# A nanobody interface on a mycobacterial DUF2267 domain

This site poses a problem of mixed chemistry: acidic side chains, which are costly to remove from water, lie among aromatic and aliphatic groups on a surface of helices and loops. A binder has to cover the nonpolar patches while accommodating the charges beside them. The target is a DUF2267 domain-containing protein from the Mycobacterium simiae complex, and the binder is a nanobody of 117 residues. All structures and effects described here are predictions from modelling, and none has been checked by experiment.

Target sequence: MRYEEFISSVAERSGLFEGDAVAVTRATLTTLAERISGGEARDLAAQLPSPLQDALLPTDEEAEAFSFDEFVNRVAERSGRDTEAAEAAVNAVMATIRDAVTEGEFDNLLSQLPTEFQRLGAQ

Starting nanobody: QVQLQESGGGLVQPGGSLRLSCAASGSIGDNDWMGWYRQAPGKQREPVAISNMLGRTKYAEPVKGRFTISRDNAQNKVYLQMNSLKPEDTAVYYCWLLNFEYELQSWGQGTQVTVSS

Co-folded model of the target and the binder:
Amino acid sequence: MRYEEFISSVAERSGLFEGDAVAVTRATLTTLAERISGGEARDLAAQLPSPLQDALLPTDEEAEAFSFDEFVNRVAERSGRDTEAAEAAVNAVMATIRDAVTEGEFDNLLSQLPTEFQRLGAQ
Amino acid sequence: QVQLQESGGGLVQPGGSLRLSCAASGSIGDNDWMGWYRQAPGKQREPVAISNMLGRTKYAEPVKGRFTISRDNAQNKVYLQMNSLKPEDTAVYYCWLLNFEYELQSWGQGTQVTVSS
Repeated sequence: MRYEEFISSVAERSGLFEGDAVAVTRATLTTLAERISGGEARDLAAQLPSPLQDALLPTDEEAEAFSFDEFVNRVAERSGRDTEAAEAAVNAVMATIRDAVTEGEFDNLLSQLPTEFQRLGAQ
Repeated sequence: QVQLQESGGGLVQPGGSLRLSCAASGSIGDNDWMGWYRQAPGKQREPVAISNMLGRTKYAEPVKGRFTISRDNAQNKVYLQMNSLKPEDTAVYYCWLLNFEYELQSWGQGTQVTVSS
């Protein structure tokens, strides 16, 4: 999936303008990089458009074990949105990731995330 | 990389009109977006209207039917025609560019629009 297609898909799914879709996409990927292992972050990044890969650069190899609610709070703060809007944006980004990567990669990603993501990413 | 120069802001009466202009220096791709965001005192910056080189446009709900975005692609300019202005349109208006090839967002310096009797 090309970068323009990724951002346009996030914008369409979320109802956001493209500039805001870029912001929420990067906020979500940065938060994913903290929540998943360094190995999974690198595997995921390898299947995403090149301009987004640096948002998944891990600072540590070990994942932080925080809840779905904390994930959404970090995205909200990083994107300047309230938590309801941030959750909707996370859903849009996760659905776009599902379309962009192999089924096996998406299953590996979900296996490291809180169970709330399994419901959201399937939609 | 890409620089944006804005003009056309000012003071206008309710029901009046203004036209904002923004010129971009540098190369603009077909899927790149240009347009306008605004920020009122004490509020978050919000989108107003955006357009790409292929003629796709998006408008924020509060401005639909009153504002029109247009482009001069030969000169890399974008315009915002603002009609039927209301006091709630008072804000700093920023030209904005999203360049997908270089993954750059660029912002203008902002131009003040004040709608007041």

Residues are numbered sequentially along each chain, not by an antibody scheme. In the starting model, the nanobody's Pro47, Ile50 and Lys58 gather around the target's loop residue Phe17. Its Trp33, Lys58 and Leu98 meet the target's helical Glu18, and its Phe100 lies against the helix bearing Tyr3, Glu4 and Ile7. Every swap is made in the nanobody, and each candidate is built on and compared with the running best, initially the starting design.

## CDR3 and its neighbouring loops

With Trp96→Tyr + Leu98→Phe, both in CDR3, predicted binding is essentially unchanged. Tyr96 only grazes the target's Gly19, which tryptophan covered, while the larger Phe98 reaches Gly19 and retains the contacts with Glu18 and Val22. The nanobody's Tyr37 also gains a hydrogen bond to the target's Asp20, while its Glu103 leaves Pro51. Gains and losses may roughly cancel, and the pair is not kept.

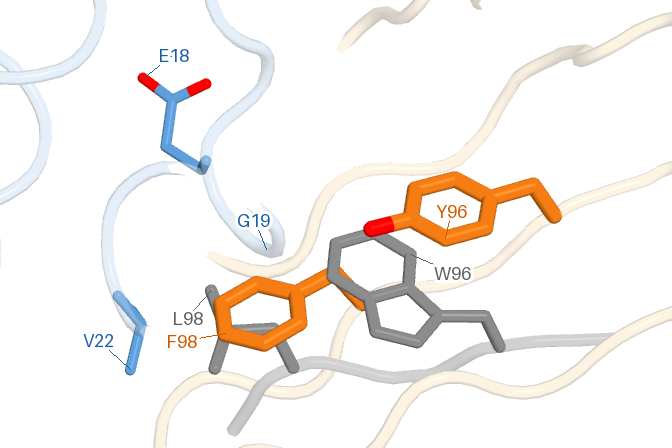
Trp96→Tyr + Leu98→Phe near the target's Glu18, Gly19 and Val22, with old side chains in gray, new ones in orange and target residues in blue. Each close-up shows one of several predicted models, with close polar atoms joined by dashes; the description keeps to bonds found in a majority of the models.

Met53→Gln, in CDR2, is predicted to be neutral. Neither side chain makes a lasting contact with the target, which may explain why added polarity matters little here. Met53 stays.

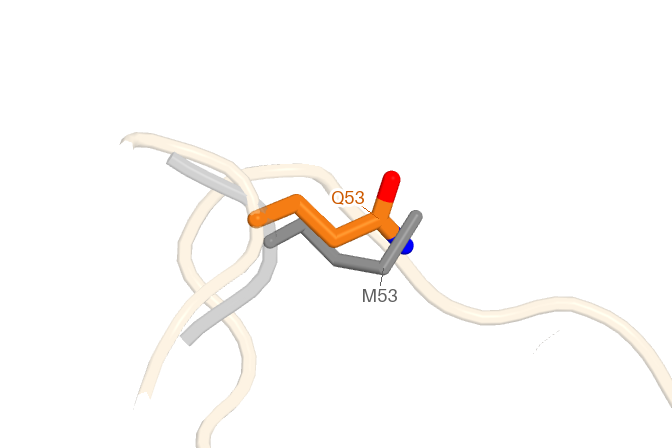
Met53→Gln, with no target residue near enough to be drawn.

Asn99→Ser, in CDR3, is predicted to boost binding, and this candidate becomes the running best. Neither residue touches the target consistently, so the contacts do not explain the gain. An effect on the loop between the nanobody's Leu98 and Phe100 is possible but conjectural.

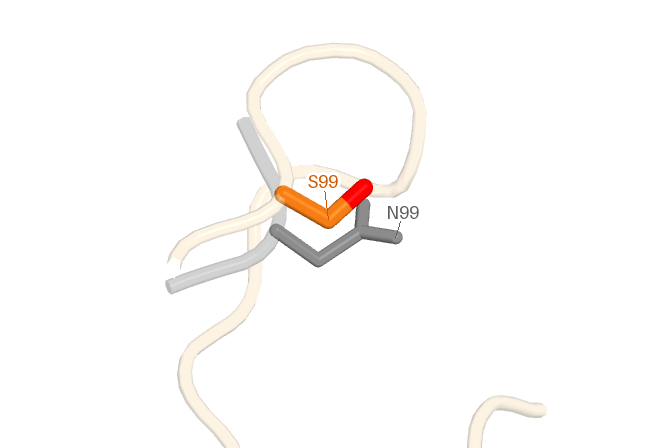
Asn99→Ser, with no target residue within drawing range.

Predicted affinity increases with Asn31→Thr + Glu103→Gly, and both swaps are carried forward. In CDR1, threonine rests against the target's Glu4 as asparagine did. In CDR3, Glu103 lay against the target's Pro51, whereas glycine only brushes Pro51 and Tyr3. In the starting model the glutamate also paired with the target's Arg26 but sat near the like charge of Asp54. Removing a carboxylate from these mixed surroundings may help, although the two swaps cannot be credited separately.

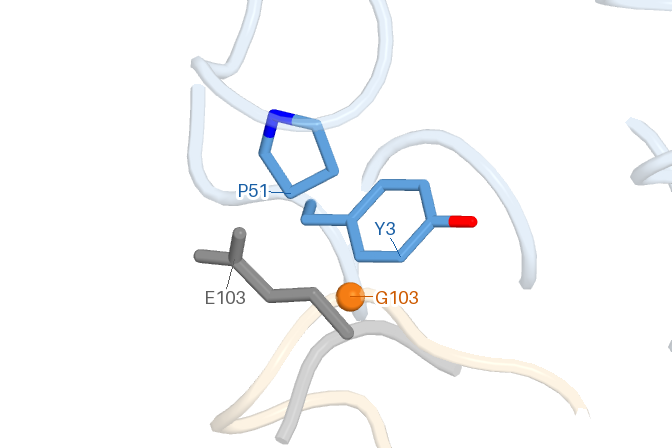
Glu103→Gly beside the target's Tyr3 and Pro51.

## Between Phe17 and Tyr3 of the target

Tyr59→Trp + Leu98→Ser is predicted to be severely damaging and is discarded. Tyr59, in CDR2, had only marginal contact with the target's Phe17, while Leu98 lay against Glu18 and Val22. The candidate cannot be placed reliably on the target, so its contacts are unknown. A small polar serine would plausibly cover Val22 poorly, but the bulkier Trp59 may share the blame.

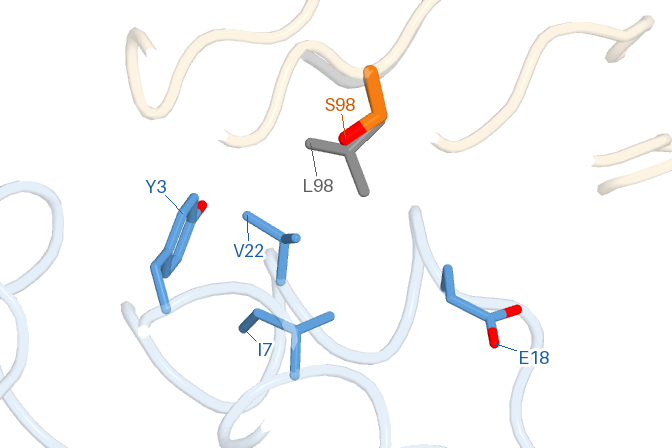
Leu98→Ser, laid onto the earlier design's pose, with the target's Tyr3, Ile7, Glu18 and Val22.

Predicted affinity decreases sharply with Lys58→Ile alone. This CDR2 lysine does two things: it lies against the target's Phe17, as its long hydrocarbon stem allows, and its amine forms a salt bridge with Glu18. Isoleucine is shorter, branched and uncharged, and no dependable arrangement of the complex emerges. Loss of the charge pair is a likely contributor, and lysine is retained.

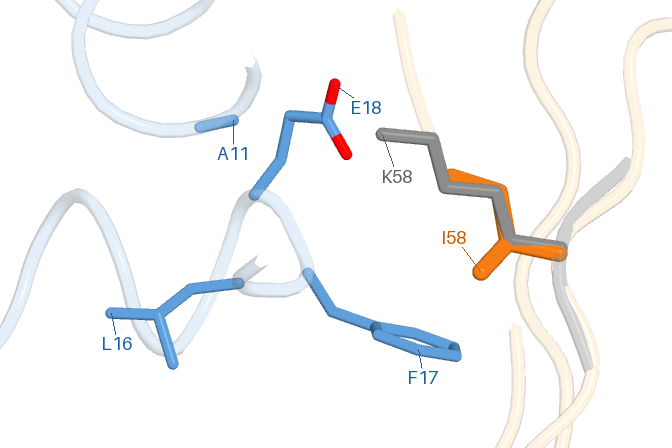
Lys58→Ile, laid onto the earlier design's pose, with the target's Ala11, Leu16, Phe17 and Glu18.

Leu98→Ile is predicted to be tolerated. Leucine sits against the target's Glu18 and Val22, while its isomer makes only light contact with Tyr3 and Val22. The position appears to accept some variation in shape when the side chain remains sizeable and nonpolar. With no clear gain, Leu98 stays.

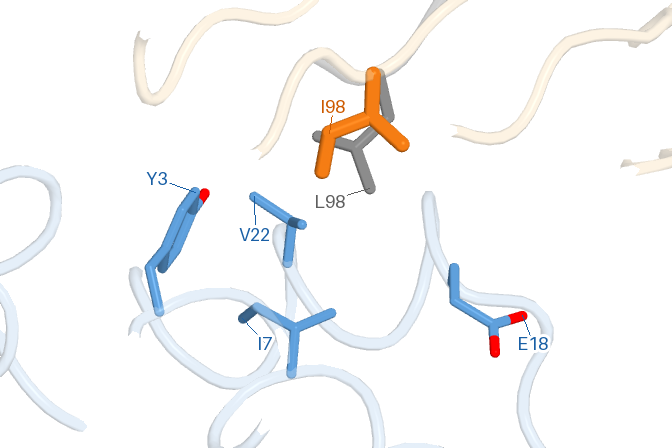
Leu98→Ile among the target's Tyr3, Ile7, Glu18 and Val22.

Phe100→Leu, in CDR3, is predicted to diminish binding greatly. Phenylalanine spans the target's Tyr3, Glu4 and Ile7, whereas leucine keeps Tyr3 and Glu4 but falls short of Ile7. Hydrophobicity alone therefore seems insufficient, and the reach and flat face of the ring probably matter. The running best keeps Phe100.

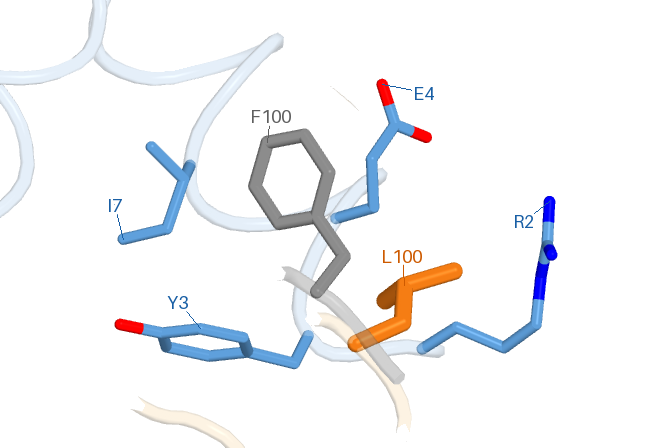
Phe100→Leu beside the target's Arg2, Tyr3, Glu4 and Ile7.

## Around the target's Glu18 and its neighbouring helix

For Trp33→Tyr + Lys58→Met, predicted binding is much reduced. In CDR1, Tyr33 preserves tryptophan's contact with the target's Glu18 and adds a hydrogen bond to it. Met58 still lies against Phe17 but cannot form the salt bridge, and the nanobody's Arg56 pairs with Glu18 instead. These new polar contacts do not rescue the candidate, which is dropped. The result fits a need for lysine at 58, though the smaller ring at 33 may also carry a cost.

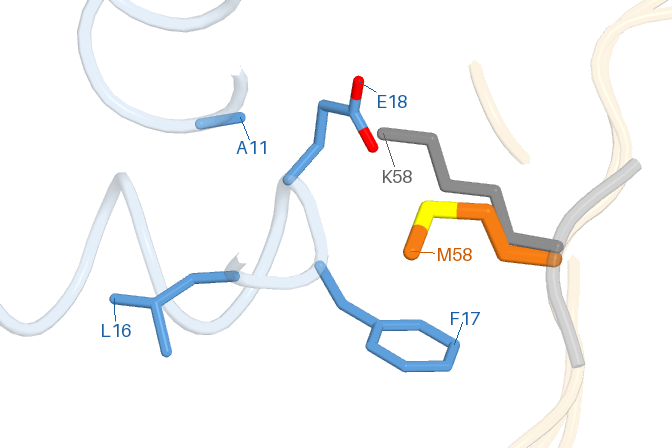
Lys58→Met near the target's Ala11, Leu16, Phe17 and Glu18.

Trp33→Arg + Phe100→Arg is predicted to be strongly deleterious and is not adopted. Positive charges might seem suited to the target's Glu18 and Glu4, yet the model finds no convincing way to dock this candidate. The swaps remove one ring from Glu18 and another from Tyr3, Glu4 and Ile7. Flexible, strongly hydrated arginines are probably poor substitutes for such broad surfaces.

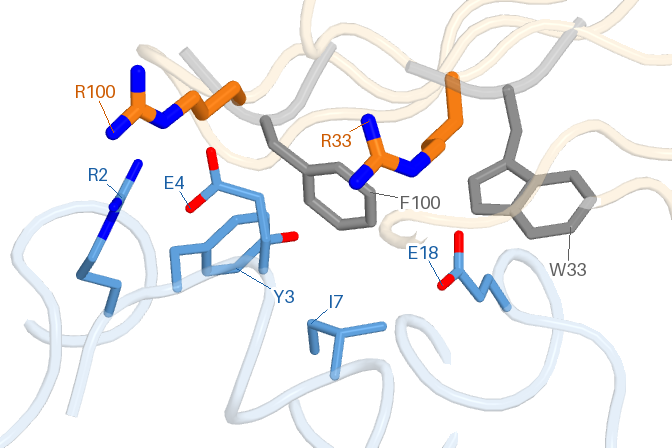
Trp33→Arg + Phe100→Arg with the target's Arg2, Tyr3, Glu4, Ile7 and Glu18.

With Trp33→Asn + Phe100→Ala, predicted affinity again decreases steeply, and the running best stands. The same rings give way to much smaller side chains, and the position of the nanobody becomes uncertain. Since both long charged and short neutral replacements fare badly, lost aromatic packing is the simplest shared explanation. The change at 100 could be enough by itself.

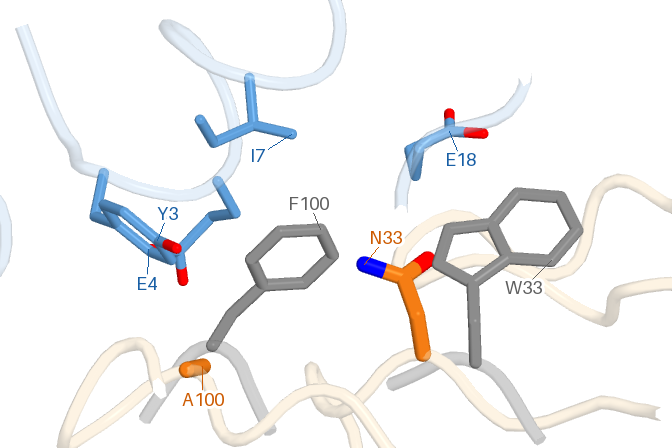
Trp33→Asn + Phe100→Ala with the target's Tyr3, Glu4, Ile7 and Glu18.

Leu98→Gly + Phe100→Trp is predicted to be highly damaging. Gly98 gives up leucine's contacts with the target's Glu18 and Val22, but Trp100 reaches both while still covering Tyr3, Glu4 and Ile7. Elsewhere, the nanobody's Lys58 packs against Glu18 and its Gln44 leaves the target's Gly80. Touching the same residues does not guarantee an equally good fit: glycine may loosen the loop, or tryptophan may sit less well. Neither swap is kept.

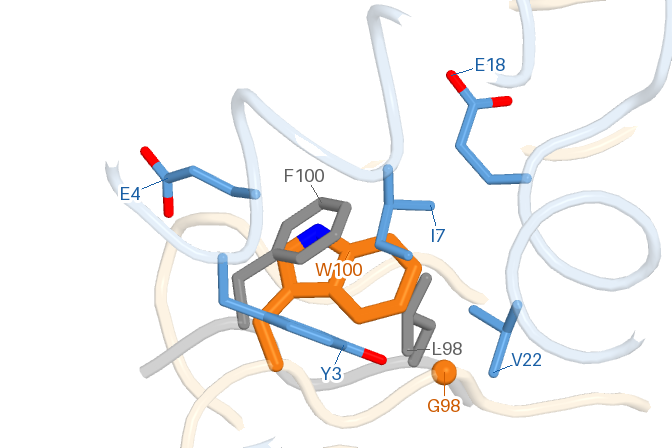
Leu98→Gly + Phe100→Trp among the target's Tyr3, Glu4, Ile7, Glu18 and Val22.

## The target's loop and helix from Phe17 to Val22

Predicted binding is greatly reduced by Ile50→Asp + Gln105→Asn, and the pair is set aside. In CDR2, Asp50 still touches the target's Phe17, but it replaces a hydrophobic partner with a carboxylate close to the like charge of Glu18. In CDR3, Gln105 skimmed Gly19 and Val22, while Asn105 settles against Val22; the nanobody's Tyr37 also meets the target's Asp20. The misplaced acid is the likelier cause, although it is not examined alone.

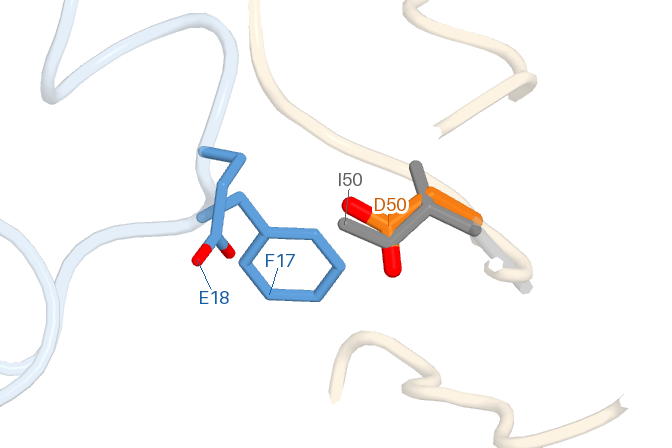
Ile50→Asp next to the target's Phe17 and Glu18.

Lys58→Glu is predicted to diminish binding drastically, and it leaves no trustworthy model of the complex. The charge that paired with the target's Glu18 is reversed, so repulsion would be expected in the original arrangement. Since uncharged isoleucine also fares very badly here, losing the lysine may be costly even without that repulsion. Lys58 remains.

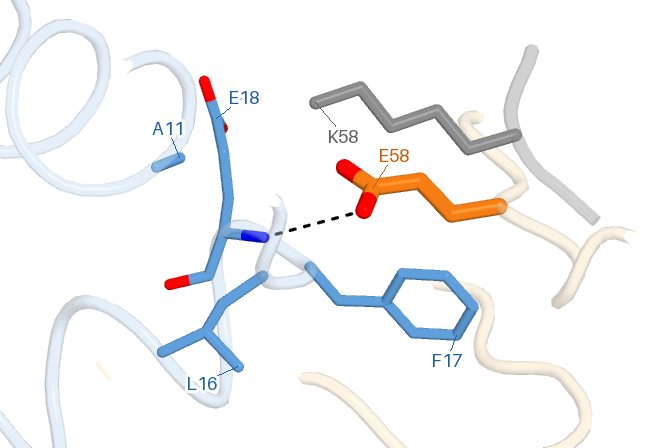
Lys58→Glu near the target's Ala11, Leu16, Phe17 and Glu18.

Thr31→Lys + Lys58→Trp is predicted to be very deleterious and is not carried forward. In principle, Lys31 could pair with the target's Glu4, which threonine contacts, and Trp58 could stack on Phe17. Neither interaction can be established, because the binding mode is unresolved. Like the other replacements at 58, tryptophan has no positive charge for Glu18, and the effect of Lys31 itself remains unknown.

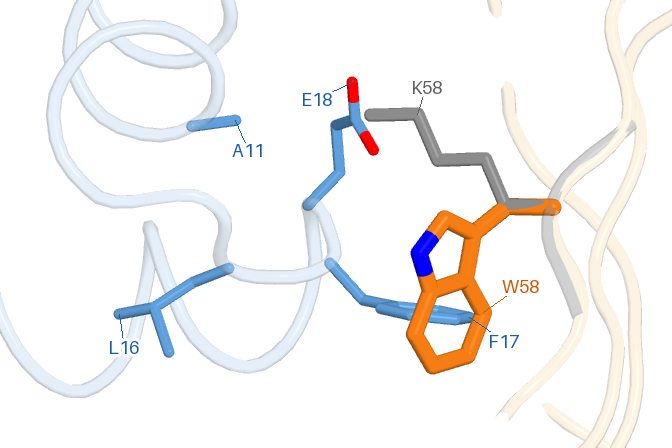
Lys58→Trp, laid onto the earlier design's pose, with the target's Ala11, Leu16, Phe17 and Glu18.

Trp33→Arg + Gln105→Ile brings a large decrease in predicted affinity and is also dropped. The tryptophan against the target's Glu18 is lost, along with a glutamine that lay only lightly on Gly19 and Val22, and no well-defined complex results. Phe100 is intact this time, which strengthens the suspicion that Trp33 matters in its own right, though Ile105 could contribute.

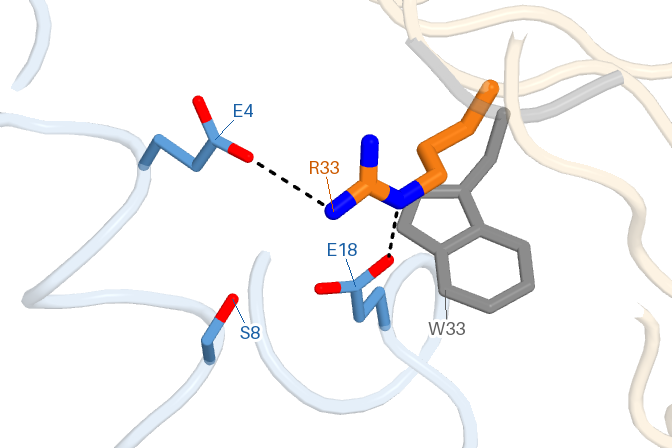
Trp33→Arg with the target's Glu4, Ser8 and Glu18.

## The Tyr3 and Pro51 patch, and the rim of the interface

Met53→Gln + Gly103→Ala is predicted to be advantageous and becomes the running best. Gln53, like methionine, makes no sustained contact with the target. Alanine packs against the target's Tyr3 and Pro51, which glycine only brushed, while the nanobody's Gln44 loses its contact with Gly80. Because Met53→Gln alone was neutral in an earlier background, alanine is the more probable source of the gain. Its methyl group may fill a small nonpolar gap and steady the loop.

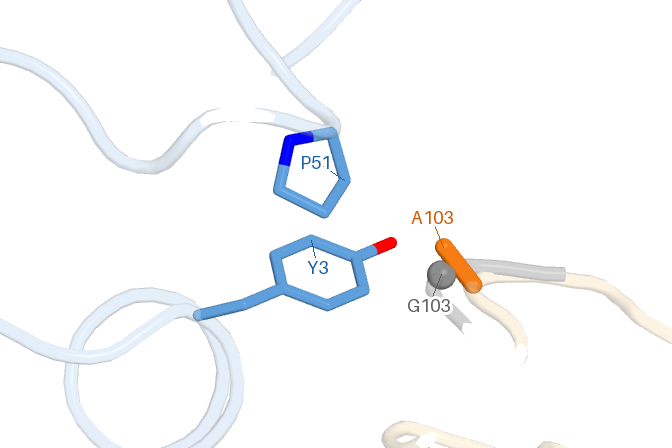
Gly103→Ala beside the target's Tyr3 and Pro51.

Ile28→Val + Asp30→Glu leaves predicted binding about the same. Both are conservative swaps in CDR1, and neither position engages the target steadily before or after. The pair is not retained.

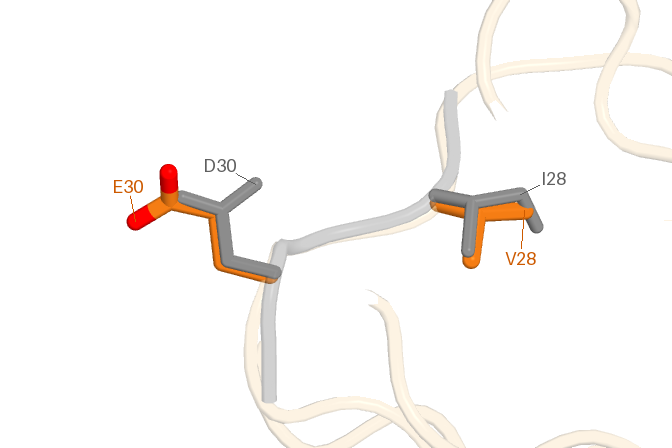
Ile28→Val + Asp30→Glu, with no target residue close enough to appear.

Asp30→Glu alone is likewise predicted to be neutral. The longer side chain keeps its charge and still finds no regular partner on the target, suggesting that the preceding pair concealed no large opposing effects. Asp30 stays.

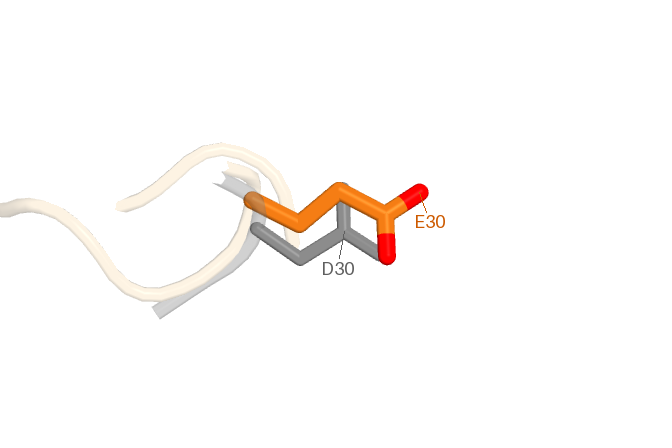
Asp30→Glu, with no target residue near enough to be shown.

## What the target asks of a binder

The best design overall carries Asn31→Thr + Met53→Gln + Asn99→Ser + Glu103→Ala relative to the start. Its predicted binding is greatly improved, and its interface is modelled with confidence.

Final nanobody: QVQLQESGGGLVQPGGSLRLSCAASGSIGDTDWMGWYRQAPGKQREPVAISNQLGRTKYAEPVKGRFTISRDNAQNKVYLQMNSLKPEDTAVYYCWLLSFEYALQSWGQGTQVTVSS

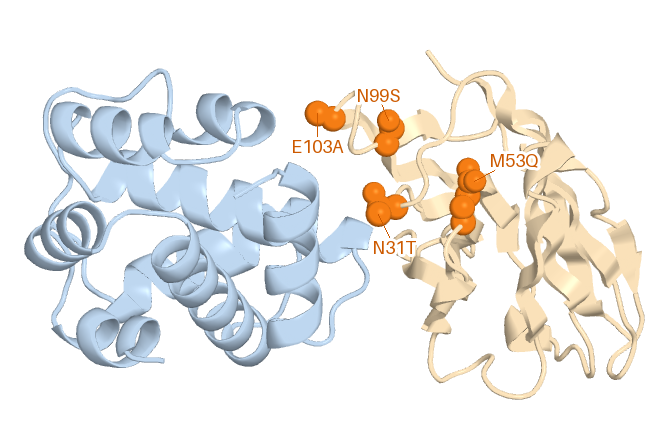
The whole final complex, with the target in pale blue, the nanobody in pale orange and side chains that differ from the start as orange spheres.

The predictions favor preserving the central contacts and refining their margins. The clearest preferences, each supported by swaps made singly, are for lysine at 58, which covers the target's Phe17 while pairing with Glu18, and phenylalanine at 100, which spans Tyr3, Glu4 and Ile7. Evidence from paired swaps also supports tryptophan at 33 against Glu18 and a hydrophobic residue at 50, alongside Pro47, against Phe17.

Position 98 appears to need nonpolar bulk near the target's Val22: leucine and isoleucine both serve, as does phenylalanine when accompanied by Tyr96. The models favor a small, uncharged residue at 103, with alanine fitting against the target's Tyr3 and Pro51, and serine at 99 for reasons the contacts do not reveal. Thr31 is compatible with the target's Glu4, while the nanobody's positions 28, 30 and 53 tolerate the modest changes examined.

The predictions argue against acidic side chains near the target's Glu18, against reducing position 98 to serine or glycine, and against trading the rings at 33 and 100 for small or charged residues. Although this site is acidic, the models favor a well-placed positive charge at 58, surrounded by closely fitting aromatic and aliphatic side chains.